# Fitting an antibody to Redox-active disulfide protein 2

An arginine flanked by a methionine and a threonine marks a loop of Redox-active disulfide protein 2, from Eubacteriales. This loop, a second loop and nearby helices present charged and nonpolar surfaces to an antibody Fv. All structures and binding outcomes here come from computation, not measurement.

Target sequence: MNIKILGMGCANCKKLYQSAEEAVKELNTDANIEKVEDIQKIMEYGVMRTPAIVINEKVKAFGRVPSKDEIKEYIKEEN

Starting antibody: VH: QVQLQQSGAEVMKPGASVKISCKGTGYSVKDDFIEWVKQRPGHGLERIGEIDLEYNDPNYNEKFRGKATFTADKSSKTAYMQLSSLTSEDSAVYYCARMNKYLQRMDYWGQGTSVTVSS VL: DVLMTQTPLSLPVSLGDQASISCRSSQSLLFGKGINLLEWYLQKPGQSPKLLIYKASNLASGVPDRFSGSGSGTDFTLKISRVEAEDLGVYYCFQNFLDSLTFGGGTKLEIK

In silico complex, binder last:
Amino acid sequence: MNIKILGMGCANCKKLYQSAEEAVKELNTDANIEKVEDIQKIMEYGVMRTPAIVINEKVKAFGRVPSKDEIKEYIKEEN
Amino acid sequence: QVQLQQSGAEVMKPGASVKISCKGTGYSVKDDFIEWVKQRPGHGLERIGEIDLEYNDPNYNEKFRGKATFTADKSSKTAYMQLSSLTSEDSAVYYCARMNKYLQRMDYWGQGTSVTVSS
Amino acid sequence: DVLMTQTPLSLPVSLGDQASISCRSSQSLLFGKGINLLEWYLQKPGQSPKLLIYKASNLASGVPDRFSGSGSGTDFTLKISRVEAEDLGVYYCFQNFLDSLTFGGGTKLEIK
Repeated sequence: MNIKILGMGCANCKKLYQSAEEAVKELNTDANIEKVEDIQKIMEYGVMRTPAIVINEKVKAFGRVPSKDEIKEYIKEEN
Repeated sequence: QVQLQQSGAEVMKPGASVKISCKGTGYSVKDDFIEWVKQRPGHGLERIGEIDLEYNDPNYNEKFRGKATFTADKSSKTAYMQLSSLTSEDSAVYYCARMNKYLQRMDYWGQGTSVTVSS
Repeated sequence: DVLMTQTPLSLPVSLGDQASISCRSSQSLLFGKGINLLEWYLQKPGQSPKLLIYKASNLASGVPDRFSGSGSGTDFTLKISRVEAEDLGVYYCFQNFLDSLTFGGGTKLEIK
């Protein structure tokens, strides 16, 4: 399972990354979390707002910081 | 029909805090951000940030982090901006605007709220 | 952040003239299949800003067709084919791209 956090290193991008790490730990899921900070690569995902969270190449949320519980639900949707 | 009604003008002393409201009617909370915009006398428009009304989830321009705090009341469709530690640099007209997440434009604007910080 | 540069700063005109206002971004605003996330706003004296153009070239509801927008990537233009008195004010471009949403500095359209 691949989790990608899209954004250019803003405060909300860091917050989303931390929440994703916590969600993965609490579910005890084998997932790889990656930051995507290059604008051209971010645009390839088709999002118009950051931060965004992408799981298995599916955009789950953009333009906000989902809660840890919401991220857990996104992870469960991909199982 | 979308309408945004802002709270009235404020005259404040340096060091105080002020809270400005933006009440919306005729739009969906679930699909909208409320943008906040500053305009000092004789200056252009400057974006402060936005709040996701559905999730009460703010996103700030870094220049204003710590100066501005956004909140929202989903049930009343009202967004709030608090400005802290006021200085003369905070004297401005403040606008709210509706940004639809999918249409990607500020198609409705509030009337503006004048904040004057005087010594 | 994406820097938005407008030229000219001031554009004096006579009524009935054509007007052309330029906006340049420090990064491409082209998103996907030819969509440019660039908007134009007019602020008349003493009024709130009003949306004129979105996605670089689409007229907002109620905007007369003497207004047009063009450009792609980093270079954009707003044109007014025949300036009327109601068109006077300050024009702002605005980029609505990712996490850096910024206005241009404005162009004042005023009578000679």

Numbering runs sequentially along each chain. Antibody residues are marked heavy or light, and all others belong to the target. Each mutant is made from and compared with the current lead, the best design so far, which stays in place unless a mutant beats it.

## Heavy Glu35 to Gly

What does removing this CDR-H1 side chain do?

Prediction: The replacement is predicted to impair binding. Heavy Glu35 forms a salt bridge with target Arg49, which glycine cannot make. The mutant has no reliable pose, so the cause remains uncertain.

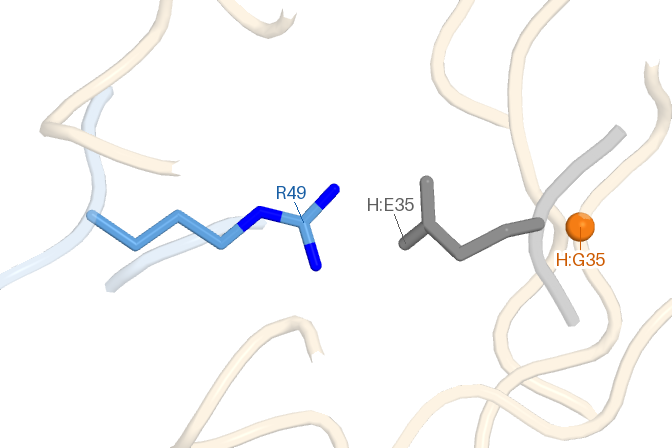
Heavy Glu35 to Gly beside Arg49, with the old side chain gray, the new orange and target residues blue. These views use one predicted model apiece and draw its polar contacts as dashes; the text counts only contacts that most of the models share.

## Heavy Tyr55 to His and heavy Gln104 to Phe

How do these rings fare in CDR-H2 and CDR-H3?

Prediction: The pair is predicted to be tolerated. Histidine keeps tyrosine's packing on Arg64 and adds a hydrogen bond, while heavy Asp52 gains a salt bridge there. Phenylalanine gives up glutamine's hydrogen bond to Arg49 but packs on Met48, Arg49 and Phe62. Gains and losses may cancel.

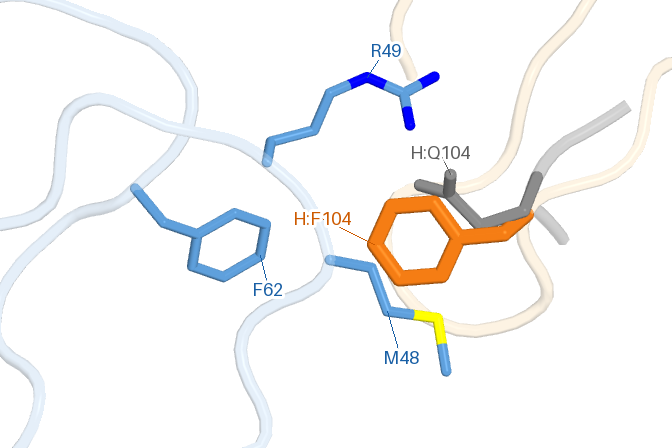
Heavy Gln104 to Phe with Met48, Arg49 and Phe62.

## Heavy Tyr102 to Glu

Can an acid replace this CDR-H3 ring?

Prediction: The calculation shows little change. Tyrosine rests against Phe62, whereas glutamate finds no steady partner, suggesting that this ring contact contributes little.

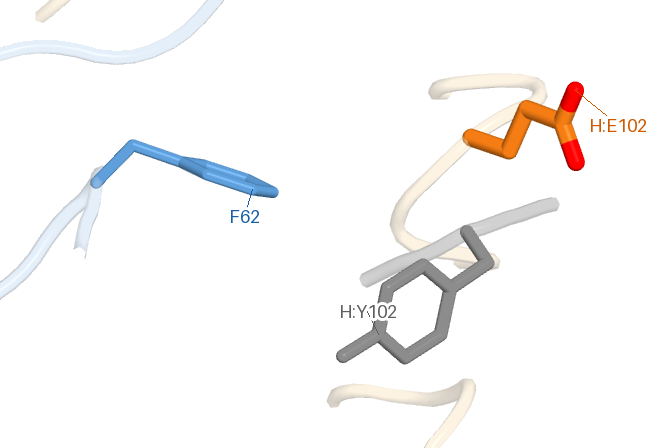
Heavy Tyr102 to Glu near Phe62.

## Light Leu98 to Arg

How does a positive charge fare here in CDR-L3?

Prediction: It is predicted to be severely damaging. Leucine lies against Ile42, Met48 and Thr50, with a backbone hydrogen bond to Met48. No dependable pose emerges for the mutant, but a charge probably suits this largely nonpolar patch poorly.

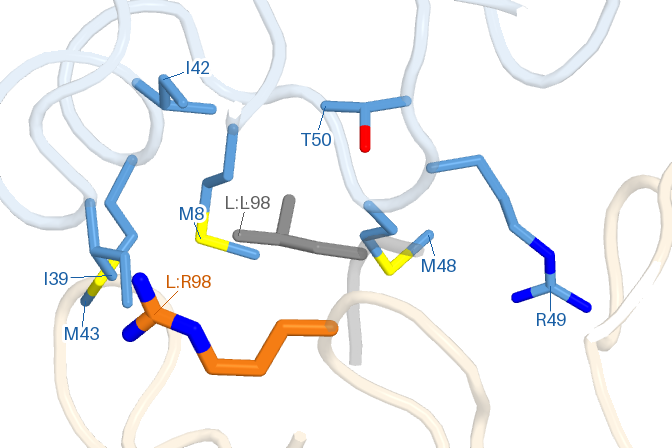
Light Leu98 to Arg, overlaid on the lead's pose, near Ile42, Met48 and Thr50.

## Light Phe31 to His

What follows from a more polar ring in CDR-L1?

Prediction: Computed binding stays about the same. Phenylalanine covers Gly46, Val47 and Met48, while histidine meets Met43 instead. Added packing elsewhere, on Arg49 and Arg64, may compensate.

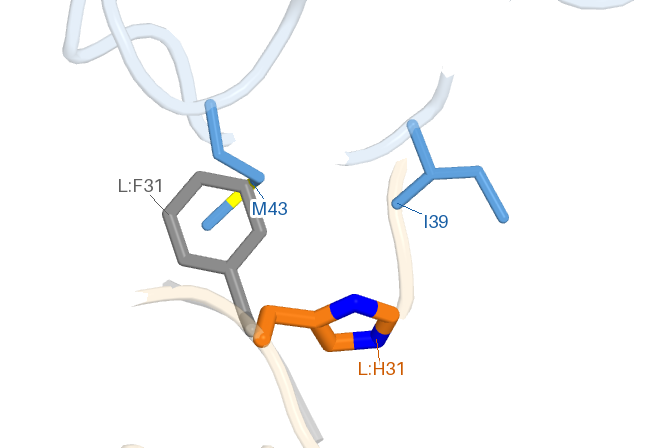
Light Phe31 to His near Ile39 and Met43, with the old antibody overlaid on the new pose.

## Heavy Tyr55 to Glu

Does an acid suit this CDR-H2 position?

Prediction: The calculation disfavors it. Tyrosine packs on Arg64, and although glutamate offers a complementary charge, the mutant's placement is uncertain. The ring's broad surface may matter more than charge.

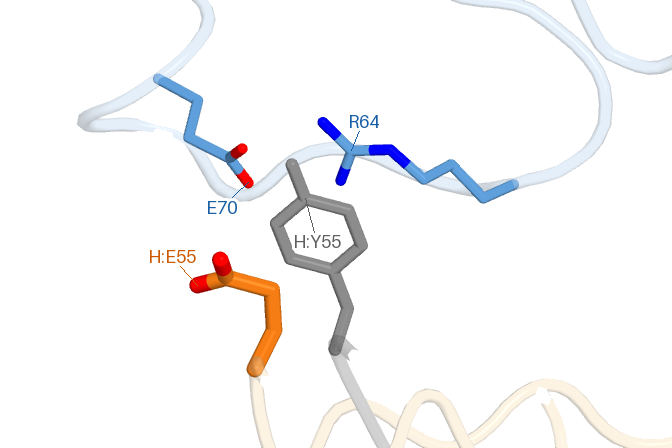
Heavy Tyr55 to Glu near Arg64 and Glu70.

## Heavy Phe33 to Tyr and light Leu101 to Phe

What do larger side chains in CDR-H1 and CDR-L3 bring?

Prediction: Together they leave predicted binding essentially unchanged. Both positions still touch Arg49, but heavy Tyr33 loses contact with Gly63, and light Leu98 loses its backbone hydrogen bond to Met48. The individual effects cannot be separated.

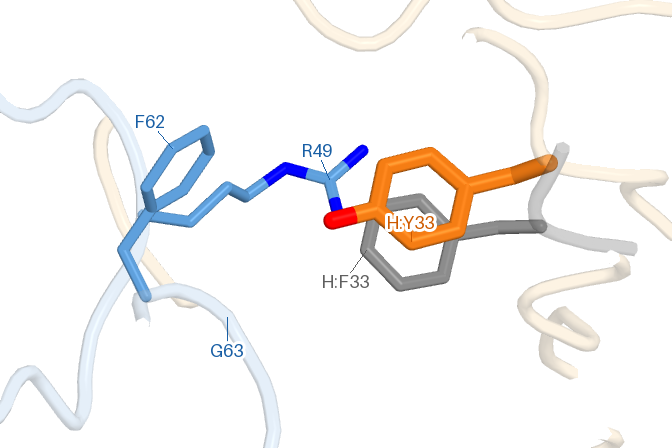
Heavy Phe33 to Tyr with Arg49, Phe62 and Gly63.

## Heavy Glu50 to Gly and light Leu98 to Tyr

What happens when CDR-H2 loses a side chain and CDR-L3 gains a ring?

Prediction: This mutant is predicted to diminish binding sharply, and its pose is unresolved. Glycine removes a salt bridge to Arg49, while tyrosine brings a hydroxyl toward the nonpolar patch around Ile42. Either could be responsible.

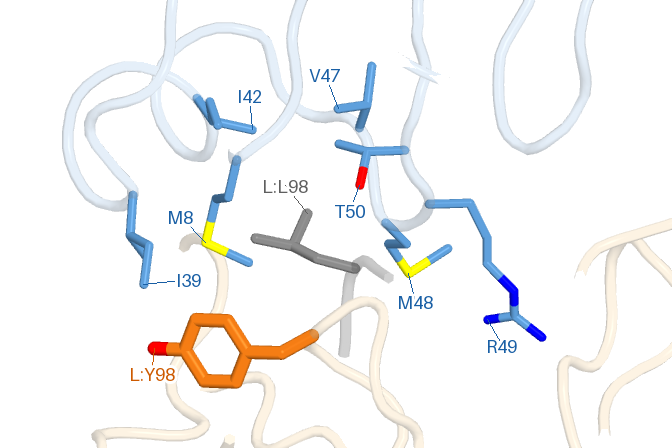
Light Leu98 to Tyr, overlaid on the lead's pose, near Ile39, Ile42 and Met48.

## Light Leu30 to Ile and light Asp99 to Pro

How do these more constrained residues fare in CDR-L1 and CDR-L3?

Prediction: They are predicted to impair binding, with no trustworthy pose. Light Leu30 only grazes Met43, but light Asp99 hydrogen-bonds to Thr50 through both backbone and side chain. Proline lacks the carboxylate and the backbone NH, making it the likelier, though unproven, cause.

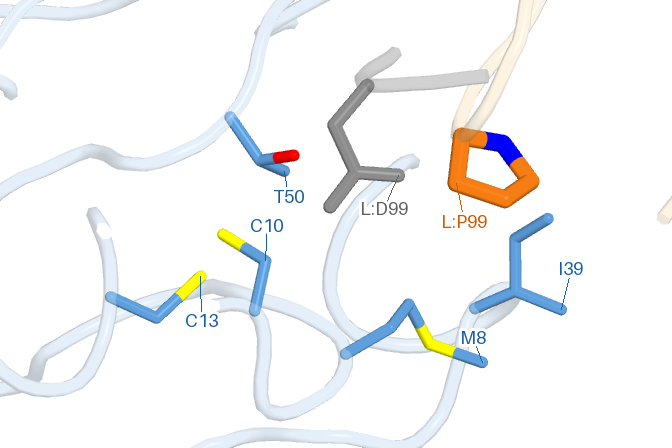
Light Asp99 to Pro near Met8, Cys10 and Thr50.

## Light Gly32 to Ile and light Leu98 to Phe

What does extra nonpolar bulk do in CDR-L1 and CDR-L3?

Prediction: The pair is predicted to improve binding and becomes the current lead. Isoleucine reaches Met43, where glycine had no steady contact. Phenylalanine retains leucine's contacts and adds Ile39 and Met43, and light Asp99 gains a hydrogen bond to the Thr50 backbone. Fuller coverage of the hydrophobic helix face plausibly helps, though neither replacement is tested alone.

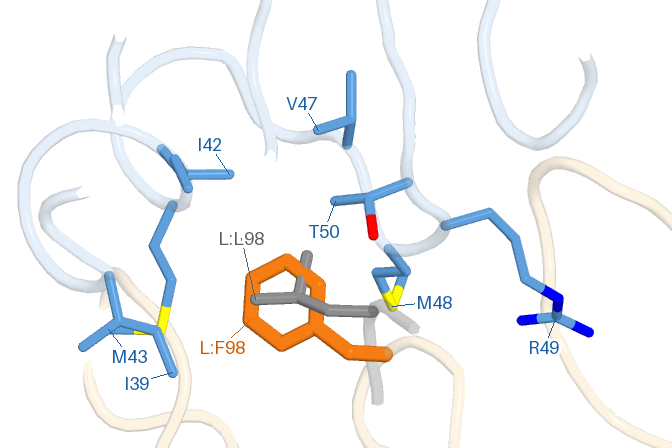
Light Leu98 to Phe with Ile39, Ile42, Met43 and Met48.

## Heavy Asp57 to Gln

How does a longer, neutral side chain fare in CDR-H2?

Prediction: The calculation favors it, and it is carried forward. In the current lead, aspartate only packs on Arg64. Glutamine keeps that contact and hydrogen-bonds to the Val65 backbone, probably helped by its reach and its amide donor.

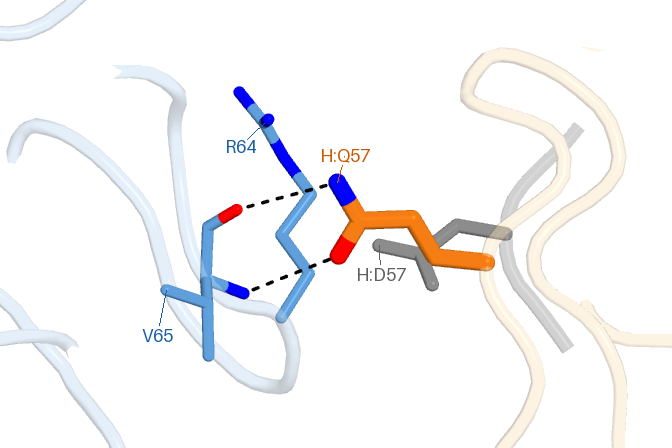
Heavy Asp57 to Gln with Arg64 and Val65.

## Heavy Tyr55 to Gln and heavy Gln104 to Arg

What do these flexible polar residues do in CDR-H2 and CDR-H3?

Prediction: Binding is predicted to diminish. Heavy Gln55 adds a hydrogen bond to Arg64, and heavy Arg104 trades the bond to Arg49 for the Gly46 and Val47 backbone. However, heavy Gln57 loses its Val65 bond, and light Phe31 and light Leu37 leave Met48. These losses may outweigh the new bonds.

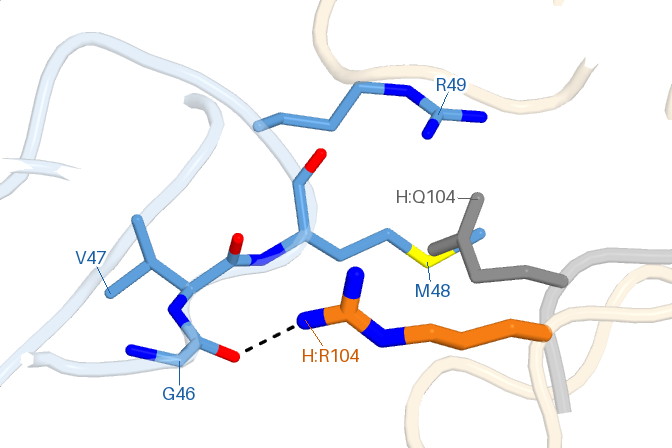
Heavy Gln104 to Arg with Gly46, Val47, Met48 and Arg49.

## Heavy Glu50 to Tyr and light Phe98 to Trp

How do big aromatics fare in CDR-H2 and CDR-L3?

Prediction: The calculation strongly disfavors them. Tyrosine packs on Arg49 and bonds to the Gly63 backbone, but the salt bridge is gone. Tryptophan keeps only Ile39 from phenylalanine's broad footprint, suggesting that it is too large. Both replacements may contribute.

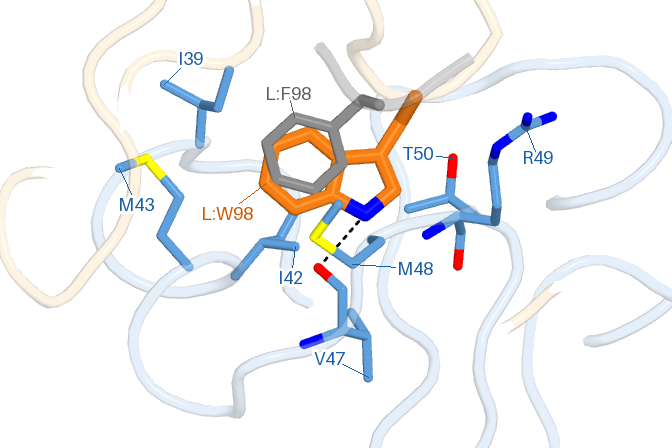
Light Phe98 to Trp with Ile39, Ile42, Met43 and Met48.

## Heavy Tyr55 to Asp and light Asn96 to Trp

What comes of an acid in CDR-H2 and an indole in CDR-L3?

Prediction: The combination is predicted to be damaging, even though aspartate forms a salt bridge with Arg64. Tryptophan exchanges asparagine's hydrogen bond to Arg49 for packing on Met48, which light Leu37 no longer touches. The new bridge apparently cannot offset the other changes.

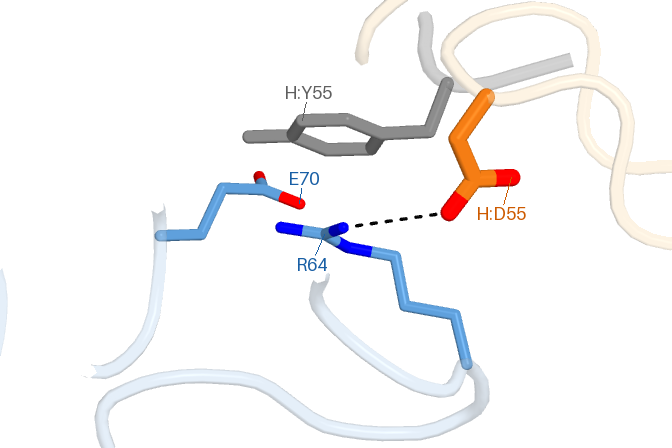
Heavy Tyr55 to Asp near Arg64 and Glu70.

## Heavy Glu35 to Gln and heavy Lys101 to Leu

What follows from removing charges in CDR-H1 and CDR-H3?

Prediction: This pair is predicted to boost binding and is carried forward. Glutamine gives up the Arg49 salt bridge, so that bridge is dispensable here, and glycine may have failed for lack of bulk. Leucine keeps lysine's Phe62 contact and adds Arg64, which also gains salt bridges from heavy Asp31 and heavy Asp52. Removing a positive charge near Arg64 may allow this, though the credit cannot be divided.

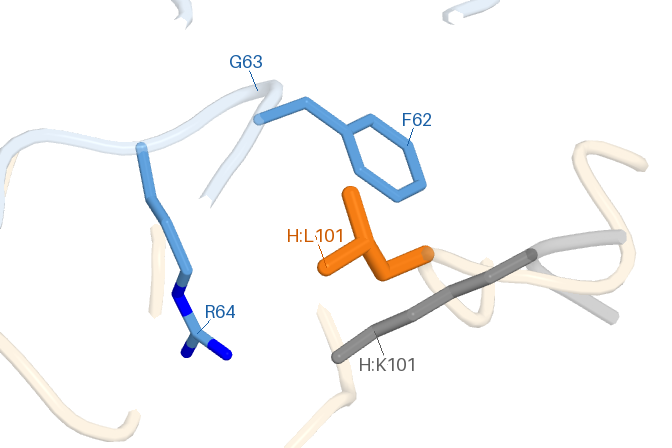
Heavy Lys101 to Leu with Phe62, Gly63 and Arg64.

## Heavy Tyr55 to Trp and heavy Gln57 to Met

How does a less polar CDR-H2 fare?

Prediction: It is predicted to impair binding. Tyrosine by now hydrogen-bonds to Glu70 and touches Val65, and tryptophan does neither. Methionine packs on Val65 but cannot keep glutamine's bond to its backbone. The heavy Asp31 and heavy Asp52 bridges to Arg64 also disappear, suggesting that this region needs well-placed polar groups.

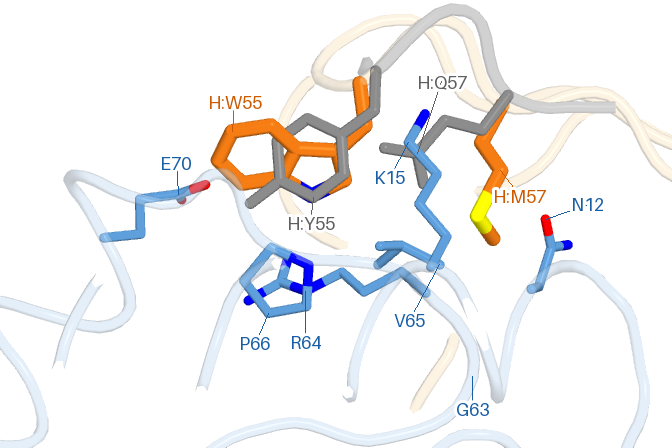
Heavy Tyr55 to Trp and heavy Gln57 to Met with Arg64, Val65 and Glu70.

## Light Leu101 to Phe

What does this CDR-L3 replacement do by itself?

Prediction: It is predicted to be advantageous and is kept. Leucine only brushes Arg49, whereas phenylalanine packs against it, as aromatic rings often do with arginine. Heavy Arg47 also stops crowding Arg49 with a like charge, although hydrogen bonds to Arg49 and Met48 are lost elsewhere. The earlier neutral result involved another background and an accompanying replacement.

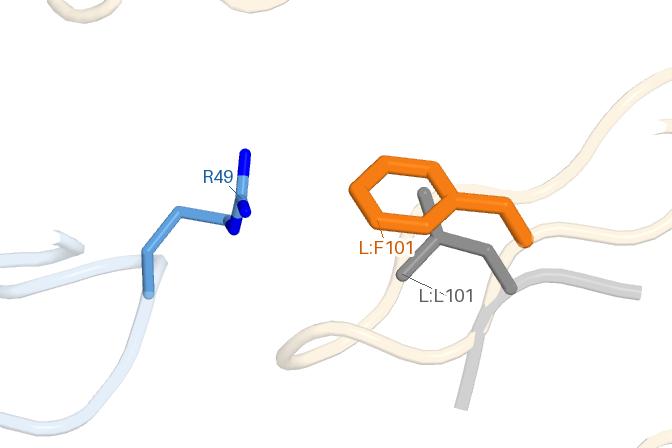
Light Leu101 to Phe beside Arg49.

## What the target asks of a binder

The best design carries heavy Gln35, Gln57 and Leu101 with light Ile32, Phe98 and Phe101. It is predicted to bind far better than the starting antibody, with moderate confidence in the modelled interface.

Final antibody: VH: QVQLQQSGAEVMKPGASVKISCKGTGYSVKDDFIQWVKQRPGHGLERIGEIDLEYNQPNYNEKFRGKATFTADKSSKTAYMQLSSLTSEDSAVYYCARMNLYLQRMDYWGQGTSVTVSS VL: DVLMTQTPLSLPVSLGDQASISCRSSQSLLFIKGINLLEWYLQKPGQSPKLLIYKASNLASGVPDRFSGSGSGTDFTLKISRVEAEDLGVYYCFQNFFDSFTFGGGTKLEIK

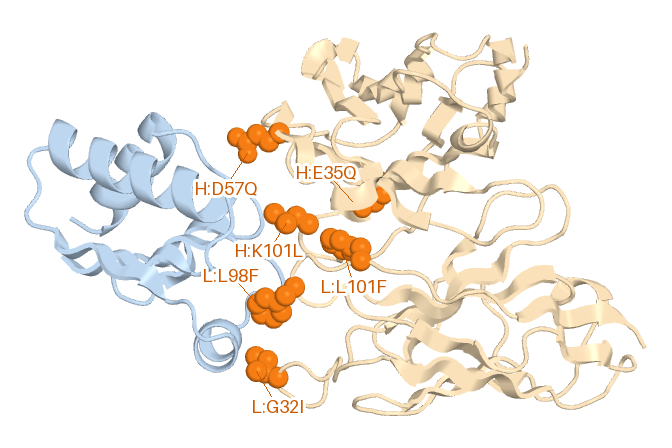
The final complex, with the target pale blue, the antibody pale orange and changed side chains as orange spheres.

The predictions favor surrounding both target arginines with acids and nonpolar surfaces. Arg49 pairs with heavy Glu50 and light Asp99 and packs against light Phe101. Arg64 pairs with heavy Asp31 and heavy Asp52 and packs against heavy Phe33, Tyr55 and Leu101.

Around Ile39, Ile42 and Met43, they favor hydrophobic side chains, with phenylalanine at light 98 and isoleucine at light 32. Hydrogen bonds from heavy Gln57 to the Val65 backbone, heavy Tyr55 to Glu70 and light Asp99 to Thr50 round out the fit.

They argue against arginine at light 98 and glycine at heavy 35, and against an acid at heavy 55. On evidence from paired replacements only, they also discourage losing heavy Glu50, tyrosine or tryptophan at light 98, and proline at light 99.